Designing a minibinder for ribosomal protein L13

The surface covered by this binder belongs to 50S ribosomal protein L13 from the DPANN group of archaea. It is built from helices, loops and a short stretch of strand, with arginines and lysines scattered among nonpolar side chains and glycines.

Target sequence: MIMVIAINGEGLVLGRLASFTAKKISQENVEIIIYNAKKIVVSGQKKDILRRYQQRRKKGDPIRGPFFPRTSVGIVRRAVRGMLGHTSPKGKARFKLLKVYEREDYGDAKDIIKVEVKTAKALEKSKYMTIGKLSQELGY

Starting binder, 66 residues in three helices: NEEEEEFEEEILEEIEGNIPDMDPMELFIKIIIIESEIPEENERGQSVIKKLKNRLSELEEEEKEQ

The predicted pose of the binder on its target:
């Protein structure tokens, strides 16, 4: 039986959460559910973050749309995937252990353990932008 | 601060080791992550950003040639 851990993404910094998640999966072979993905944050000035993401989006075909994942779930999955080596058979199996949900509800969870990742928590005085707001500004 | 530096090194090592497997969006996301979460004075962080940007440029040039 694979243990399932649920992490509330609200207020957690993307890179730190992704690193924790990738390490946990790799070392313990656990399934991780990250929920409230739209409330995960990217540190930094809002205008600078938006400019950089919009600039990257413009490098794609503007008529056919961006090559960049635009959903909160997609952004978070890509942040974790890039730390798992997903092209190998081992990395592909590890990536399957990750579930990401946009909302607060992740279904009935009889065997799910909720874990708070305090080391990824954004400081109140830090400047940041939520992934949900970022996704909305990119055209969702 | 020793714990913070150790954490930074772990993130950077994980990112650097996975660069060959990343697509252009993963590379971009990692550049953003390092620039926002790793201090600018961290020399390894700047080195990894350079590697990420170089790899992203390589993939973008391949895309144009198609």

Every structure and every effect on binding described here was computed, and none was measured. Each candidate carried a few binder mutations and was compared with the baseline, the best design up to that point.

At the start, the binder's first helix ran past target R16, S19, K23 and M83. Its second stretched from target F68, P69 and R78 to G15 and R16, and its third reached target R56.

The first candidate combined F7E, I32V and S36E, and it ranked far lower. Binder F7 had rested against target R16, I32 against Y53 and S36 against S43. The mutations removed an aromatic ring, shortened a nonpolar side chain and put a charge in place of a small hydroxyl group. The complex could not be modelled reliably, so the new contacts were unknown.

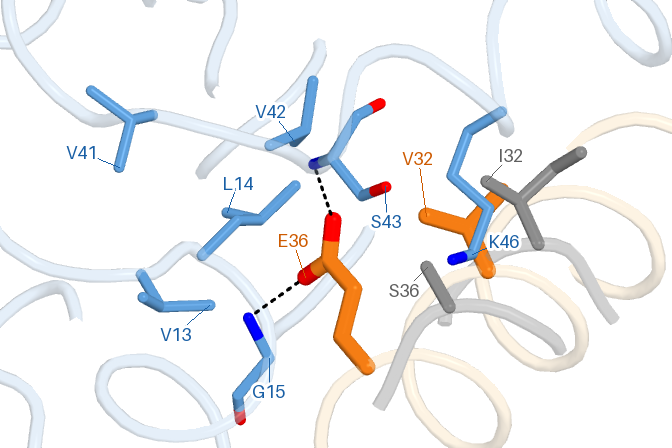
S36E and I32V near target V42, S43 and K46, with old side chains in gray, new ones in orange and target residues in blue. The close-ups each come from a single predicted structure, whose polar contacts are dashed; a bond that most other predictions lack is treated as absent in the text.

E26T, F28W and L56W brought a large predicted loss. Binder E26 had formed a salt bridge with target R81, F28 had lain against R52, Y53 and R56, and L56 had only grazed the target. Threonine cannot keep a salt bridge, and tryptophan needs extra room. Either might have mattered, but no dependable structure emerged.

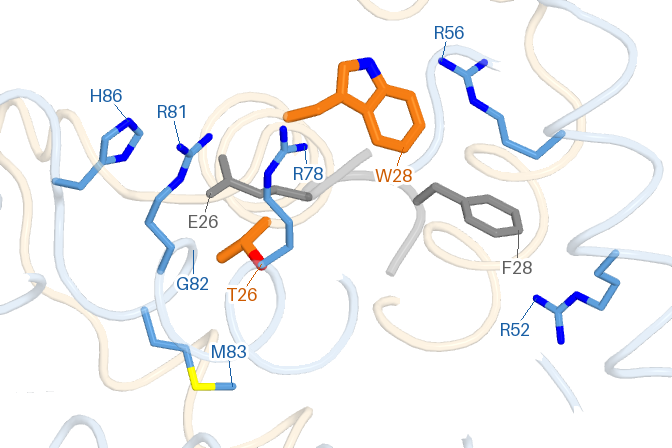
F28W and E26T laid onto the baseline pose, near target R52, R56, R78 and R81.

With F28I, E37N and E60D, computed binding went down. Binder E37 had hydrogen-bonded to the backbone of target G15 and R16, at the start of a helix, where exposed amide groups welcome a negative charge. Asparagine lacks that charge. The ring at binder 28 also went, and the acid that had paired with target R56 and K59 was shortened. An uncertain pose left these effects unresolved.

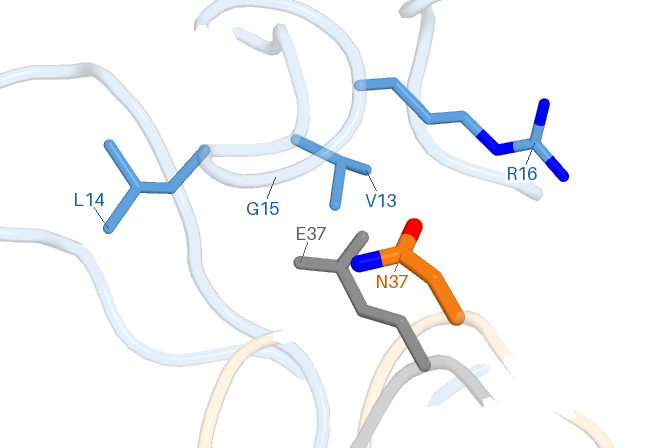
E37N beside target V13, L14, G15 and R16.

N18M, S36H and E60D left the ranking about unchanged. Binder M18 still touched target M83 but lost asparagine's hydrogen bond to the G85 backbone. Binder H36 made a backbone hydrogen bond with target S43 and reached G44, while D60 kept the salt bridge to R56 alone. Binder E26 also paired with target R78. Gains and losses may have cancelled, and the baseline stayed.

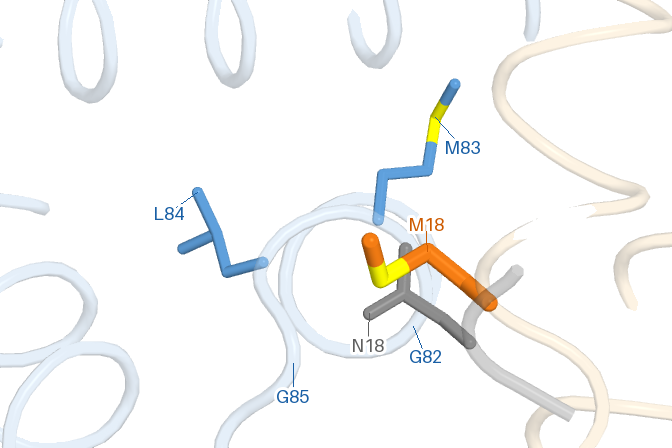
N18M beside target G82, M83, L84 and G85.

Predicted binding was much weaker with E26Q, F28Y and L56W, and the binder had no clear placement. Glutamine is about the size of glutamate but cannot form its salt bridge with target R81, and tyrosine adds a hydroxyl to the ring that had met target Y53. These modest changes came with the same bulky W56 as before, so none could be blamed alone.

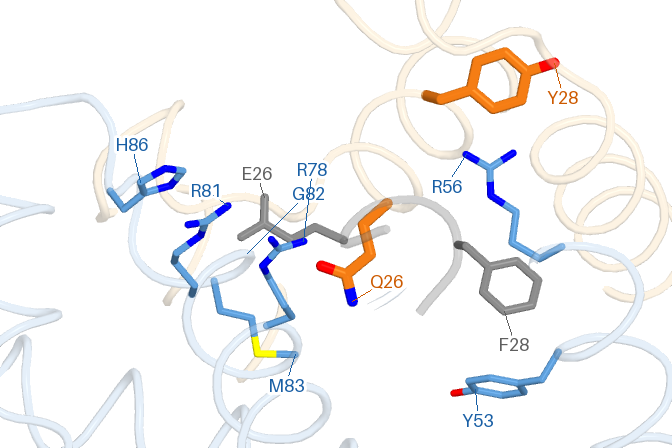
F28Y and E26Q laid onto the baseline pose, near target Y53, R56, R78 and R81.

Next came D21W, D23I and L56K, which ranked far lower. Binder D21 had hydrogen-bonded to target T87, and D23 had paired with R78 and R81. Swapping both acids for nonpolar groups and adding a lysine made the binder less negative against a basic surface. That was a plausible cause, though the model was too uncertain to show it.

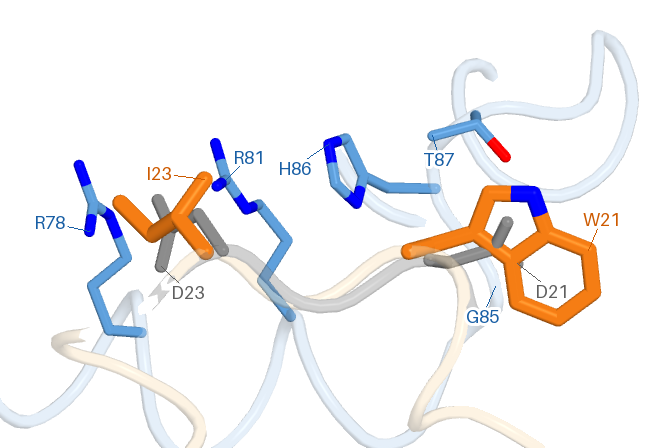
D21W and D23I laid onto the baseline pose, near target R78, R81 and T87.

E14L with I32L produced a large predicted gain. Binder E14 had hydrogen-bonded to target S19, whereas leucine nestled against both S19 and M83. Covering the nonpolar methionine may have been worth more than the hydrogen bond. Binder L32 lost the contact with target Y53 and found no steady partner, while I11 reached target G15 and I29 reached R78. The contacts pointed toward position 14, but the pair was never separated. Both mutations entered the baseline.

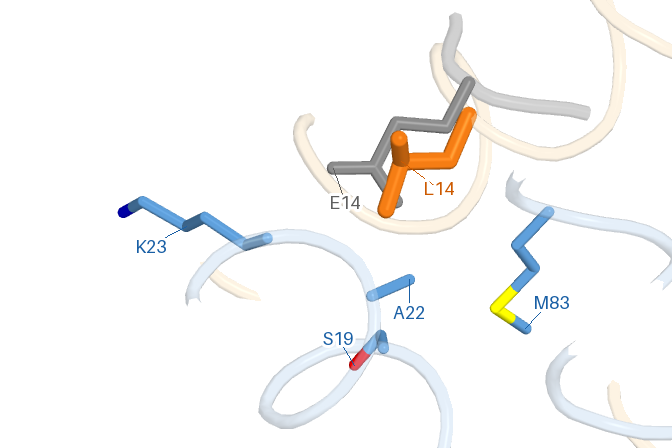
E14L among target S19, A22, K23 and M83.

The candidate with E4R, L14F and E35D ranked lower. Binder position 4 lost its salt bridge and now faced target R16 with a like charge. Binder F14 kept target M83 but traded S19 for A22 and K23, and nearby I11 lost S19 and M83, suggesting that the ring fitted less neatly than leucine. Binder position 35 had little contact before or after.

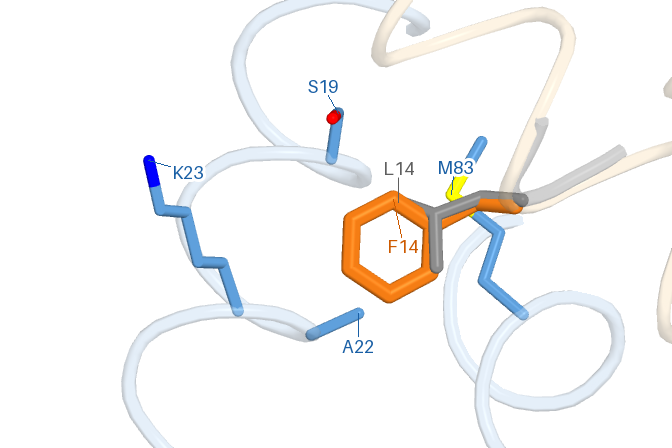
L14F among target S19, A22, K23 and M83.

Computed binding fell sharply with L32I, I33M and E37D. The restored binder I32 touched target V42 and K46, and M33 met target L14 and G15 just as isoleucine had. The shorter D37 kept its hydrogen bond to the target R16 backbone but lost the one to G15, along with a salt bridge to R16. Binder I11 also lost contact with target G15, S19 and M83. The damage could not be assigned to one mutation.

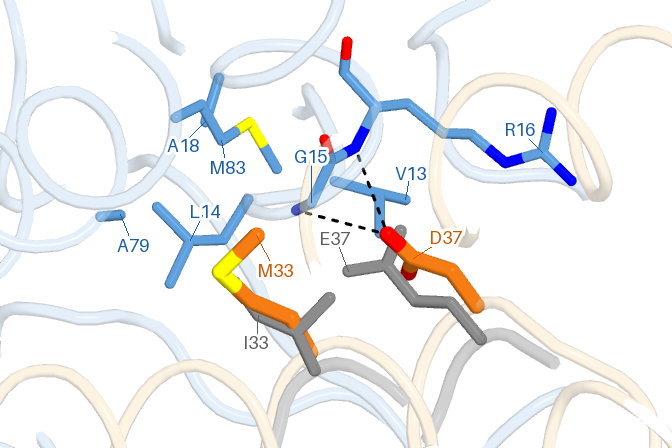
E37D and I33M near target V13, L14, G15 and R16.

N18D, D23S and E63T gave a predicted loss. Binder N18 had hydrogen-bonded to the backbone of target M83 and G85, while aspartate, which lacks an amide donor, merely touched G82. Binder S23 gave up the salt bridges to target R78 and R81, and position 63 stayed peripheral. Since N18M had been tolerated in another combination, the lost charge at 23 was a reasonable suspect.

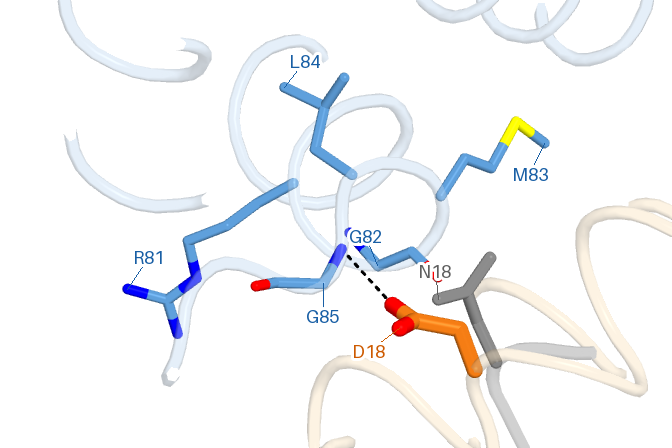
N18D beside target G82, M83 and G85.

E9K, M25P and S36T ranked higher. Binder M25 had reached target Y53, F68 and P69, and the compact proline sat against P69 and R78. Proline is often comfortable in the first turn of a helix and may have steadied the binder's second helix. Binder T36 kept serine's contact with target S43, and position 9 had no steady partner either way. The contacts did not clearly explain the gain. All three mutations were carried forward.

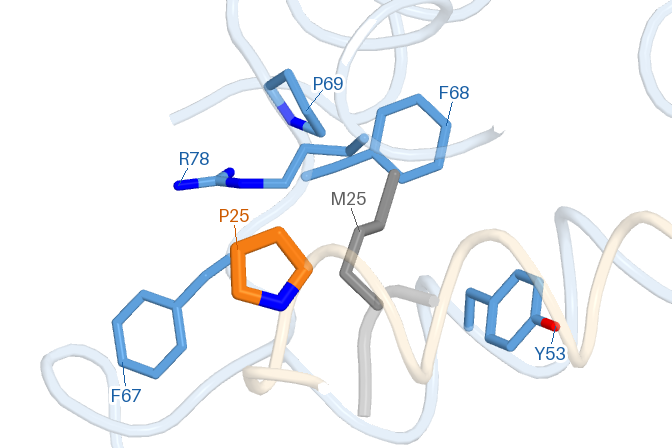
M25P near target Y53, F68, P69 and R78.

With L14K, D23M and E26Q, predicted binding was much weaker. A charged lysine replaced the binder leucine that had covered target M83, and the acids facing target R78 and R81 both became neutral. No trustworthy complex was obtained, but the changes plausibly spoiled both a nonpolar contact and a charged one.

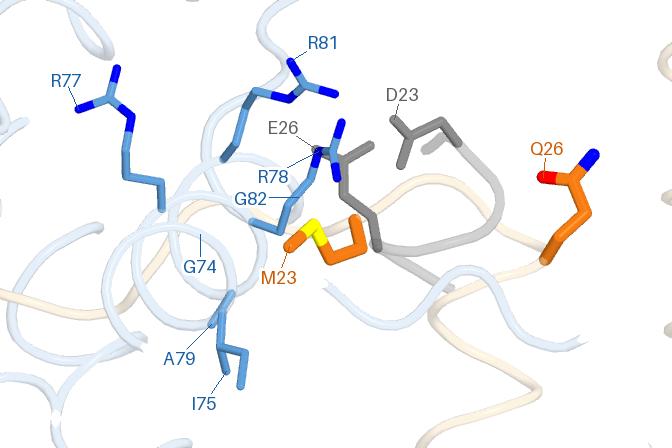
D23M and E26Q laid onto the baseline pose, near target R77, R78 and R81.

A large predicted loss followed I29R, E60D and E63M. Binder I29 had nestled among target F68, I75, R78 and A79, an awkward place for a long, positive side chain. Binder E60 had paired with target R56, and E63 had made a backbone hydrogen bond with R64. The new pose was unreliable. E60D had appeared in a neutral candidate, which made the arginine the likelier problem.

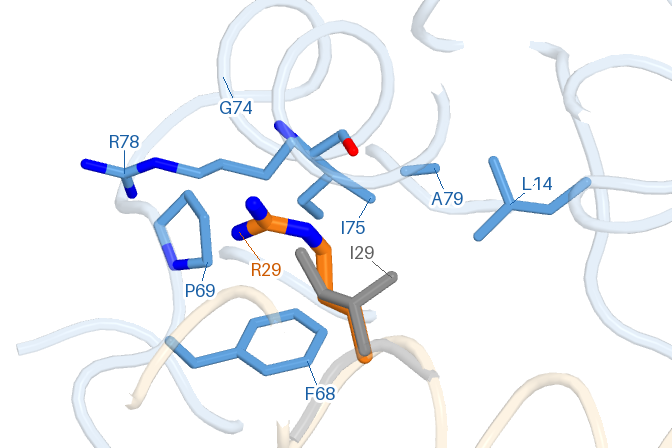
I29R laid onto the baseline pose, among target F68, I75, R78 and A79.

D21E, M22Y and T36Q sent computed binding far down. Binder E21 lost aspartate's hydrogen bond to target T87, and Y22 lost methionine's contact with G82. Neighboring contacts with target R78, A79 and M83 also went, as though the larger residues had unsettled the turn between the binder's helices. Binder Q36 gained a hydrogen bond to the target S43 backbone, and E37 a salt bridge with R16, evidently without making up the difference.

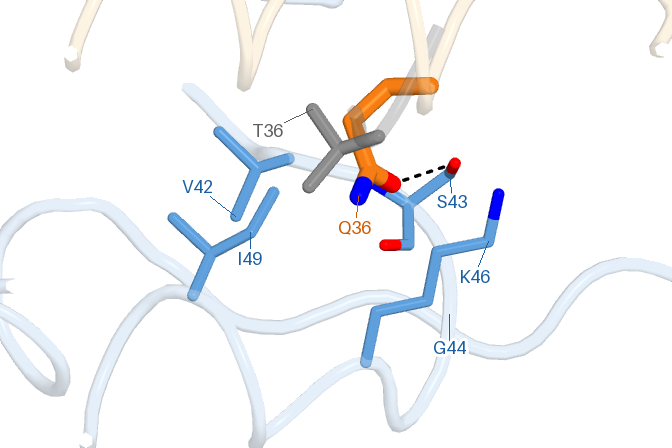
T36Q near target V42, S43, G44 and K46.

The combination of P25K, E26H and F28L ranked far lower and yielded no credible placement. Binder P25 had touched target P69 and R78, E26 had paired with R81, and F28 had met Y53 and R56. Adding a positive charge near these arginines while removing a negative one may have been costly, as may losing the ring.

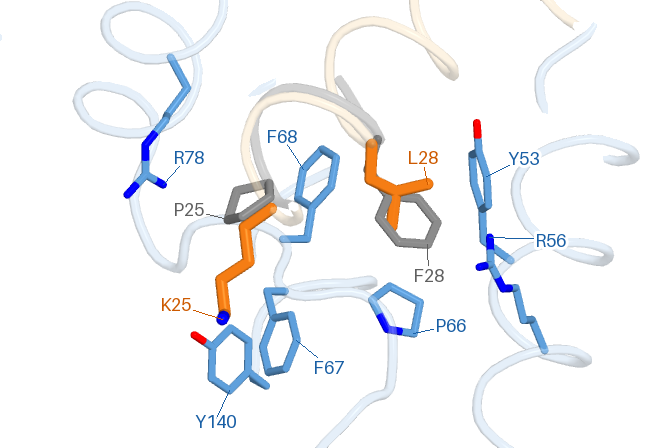
P25K and F28L laid onto the baseline pose, near target Y53, R56, F68 and R78.

Predicted binding was stronger with F7I, I29V and K30M. Binder I7 stayed against target R16 and added T119. The smaller V29 kept target A79 and exchanged F68, I75 and R78 for P69. Binder M30 gave up lysine's hydrogen bonds to the target backbone but still covered A79 and M83, now without a positive charge near the arginines, which may have helped. Binder L32 also reached target Y53 and L134, and I11 shifted to R16. The three mutations joined the baseline together.

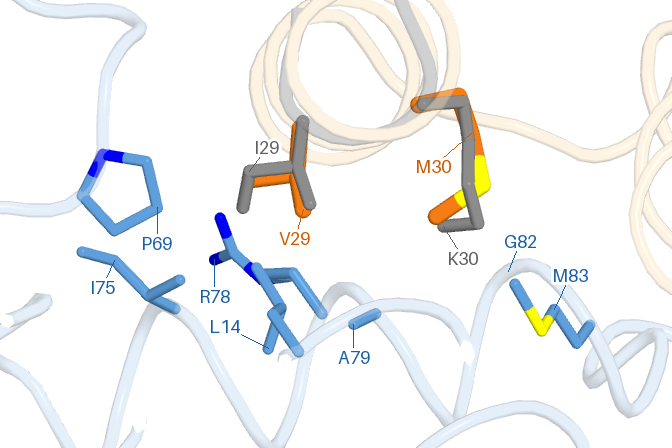
I29V and K30M near target P69, R78, A79 and M83.

E8Y, E13D and E37D made no appreciable difference to the ranking, so the baseline was kept. Binder position 8 only brushed target R16 before and after, and position 13 had no steady partner. Binder D37 held target V13 and the hydrogen bond to the G15 backbone but lost the one to R16. The shorter acid appeared tolerable here.

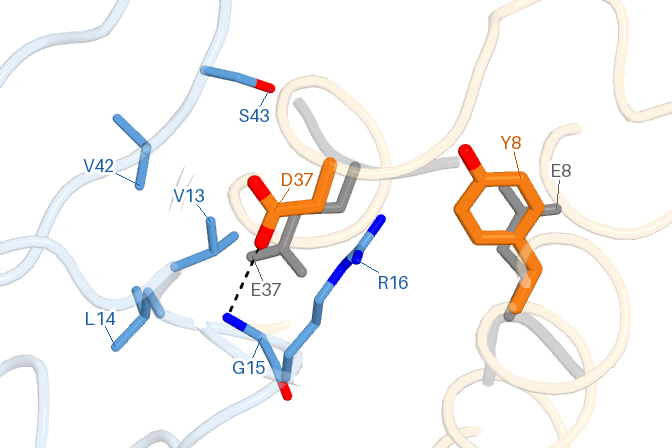
E37D and E8Y, with target V13, G15 and R16 among the residues drawn.

With E37D and E63A, computed binding held about level, and neither was adopted. Binder D37 again kept its hydrogen bond to target G15 alone, while position 63 remained at the fringe. Binder E60 took over from E35 in pairing with target R56. These neutral results suggested that E37D alone did not account for the earlier steep loss with L32I and I33M.

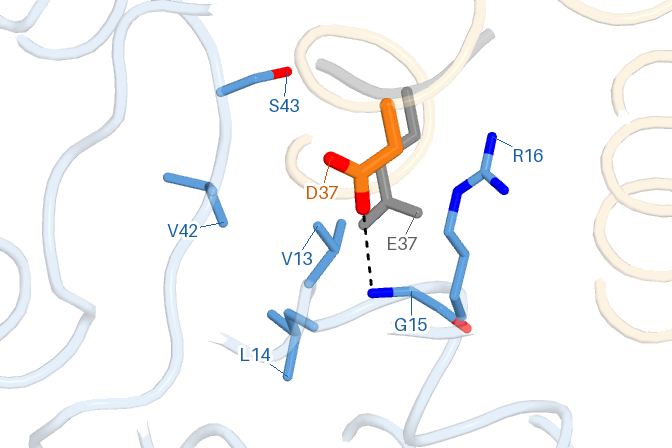
E37D beside target V13, L14, G15 and R16.

The best design was therefore the baseline carrying F7I, E9K, E14L, M25P, I29V, K30M, I32L and S36T. It ranked far higher than the start, and its interface was predicted with confidence.

Final binder: NEEEEEIEKEILELIEGNIPDMDPPELFVMILIIETEIPEENERGQSVIKKLKNRLSELEEEEKEQ

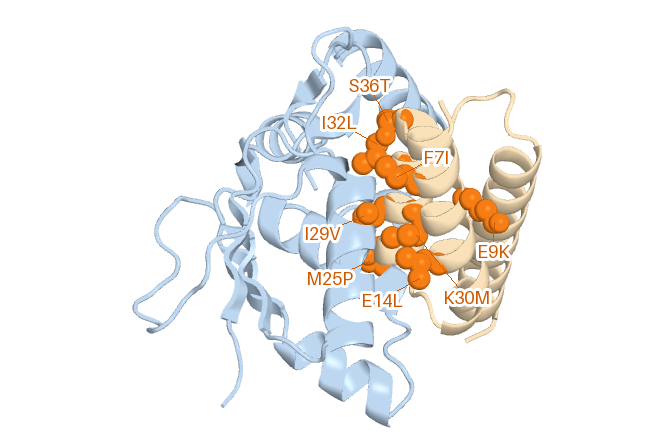
The final complex, with the target in pale blue, the binder in pale orange and the side chains that differ from the start as orange spheres.

Because mutations came in groups, the lessons are inferences from patterns. The predictions favor a nonpolar center of moderately sized side chains: binder L14, I15 and M30 around target M83, V29 against P69 and A79, I33 against target L14 and G15, and L32 near Y53 and L134. They also favor I7 beside target R16, proline at binder 25 and a small threonine at 36. Candidates with lysine or phenylalanine at binder 14, or arginine at 29, ranked lower, as did every candidate that replaced F28.

Around that center, the predictions favor acids facing the target's basic residues. Binder D23 and E26 beside target R78 and R81 were the clearest case, since every candidate that neutralized either ranked lower. Binder E4 paired with target R16 and E10 with K23, while an acid at 37, long or short, met the backbone at target G15. The predictions also favor keeping binder D21 against target T87 and M22 against G82. What they argue against is larger side chains in that turn, charges in the nonpolar center, and new positive charges facing the target's arginines.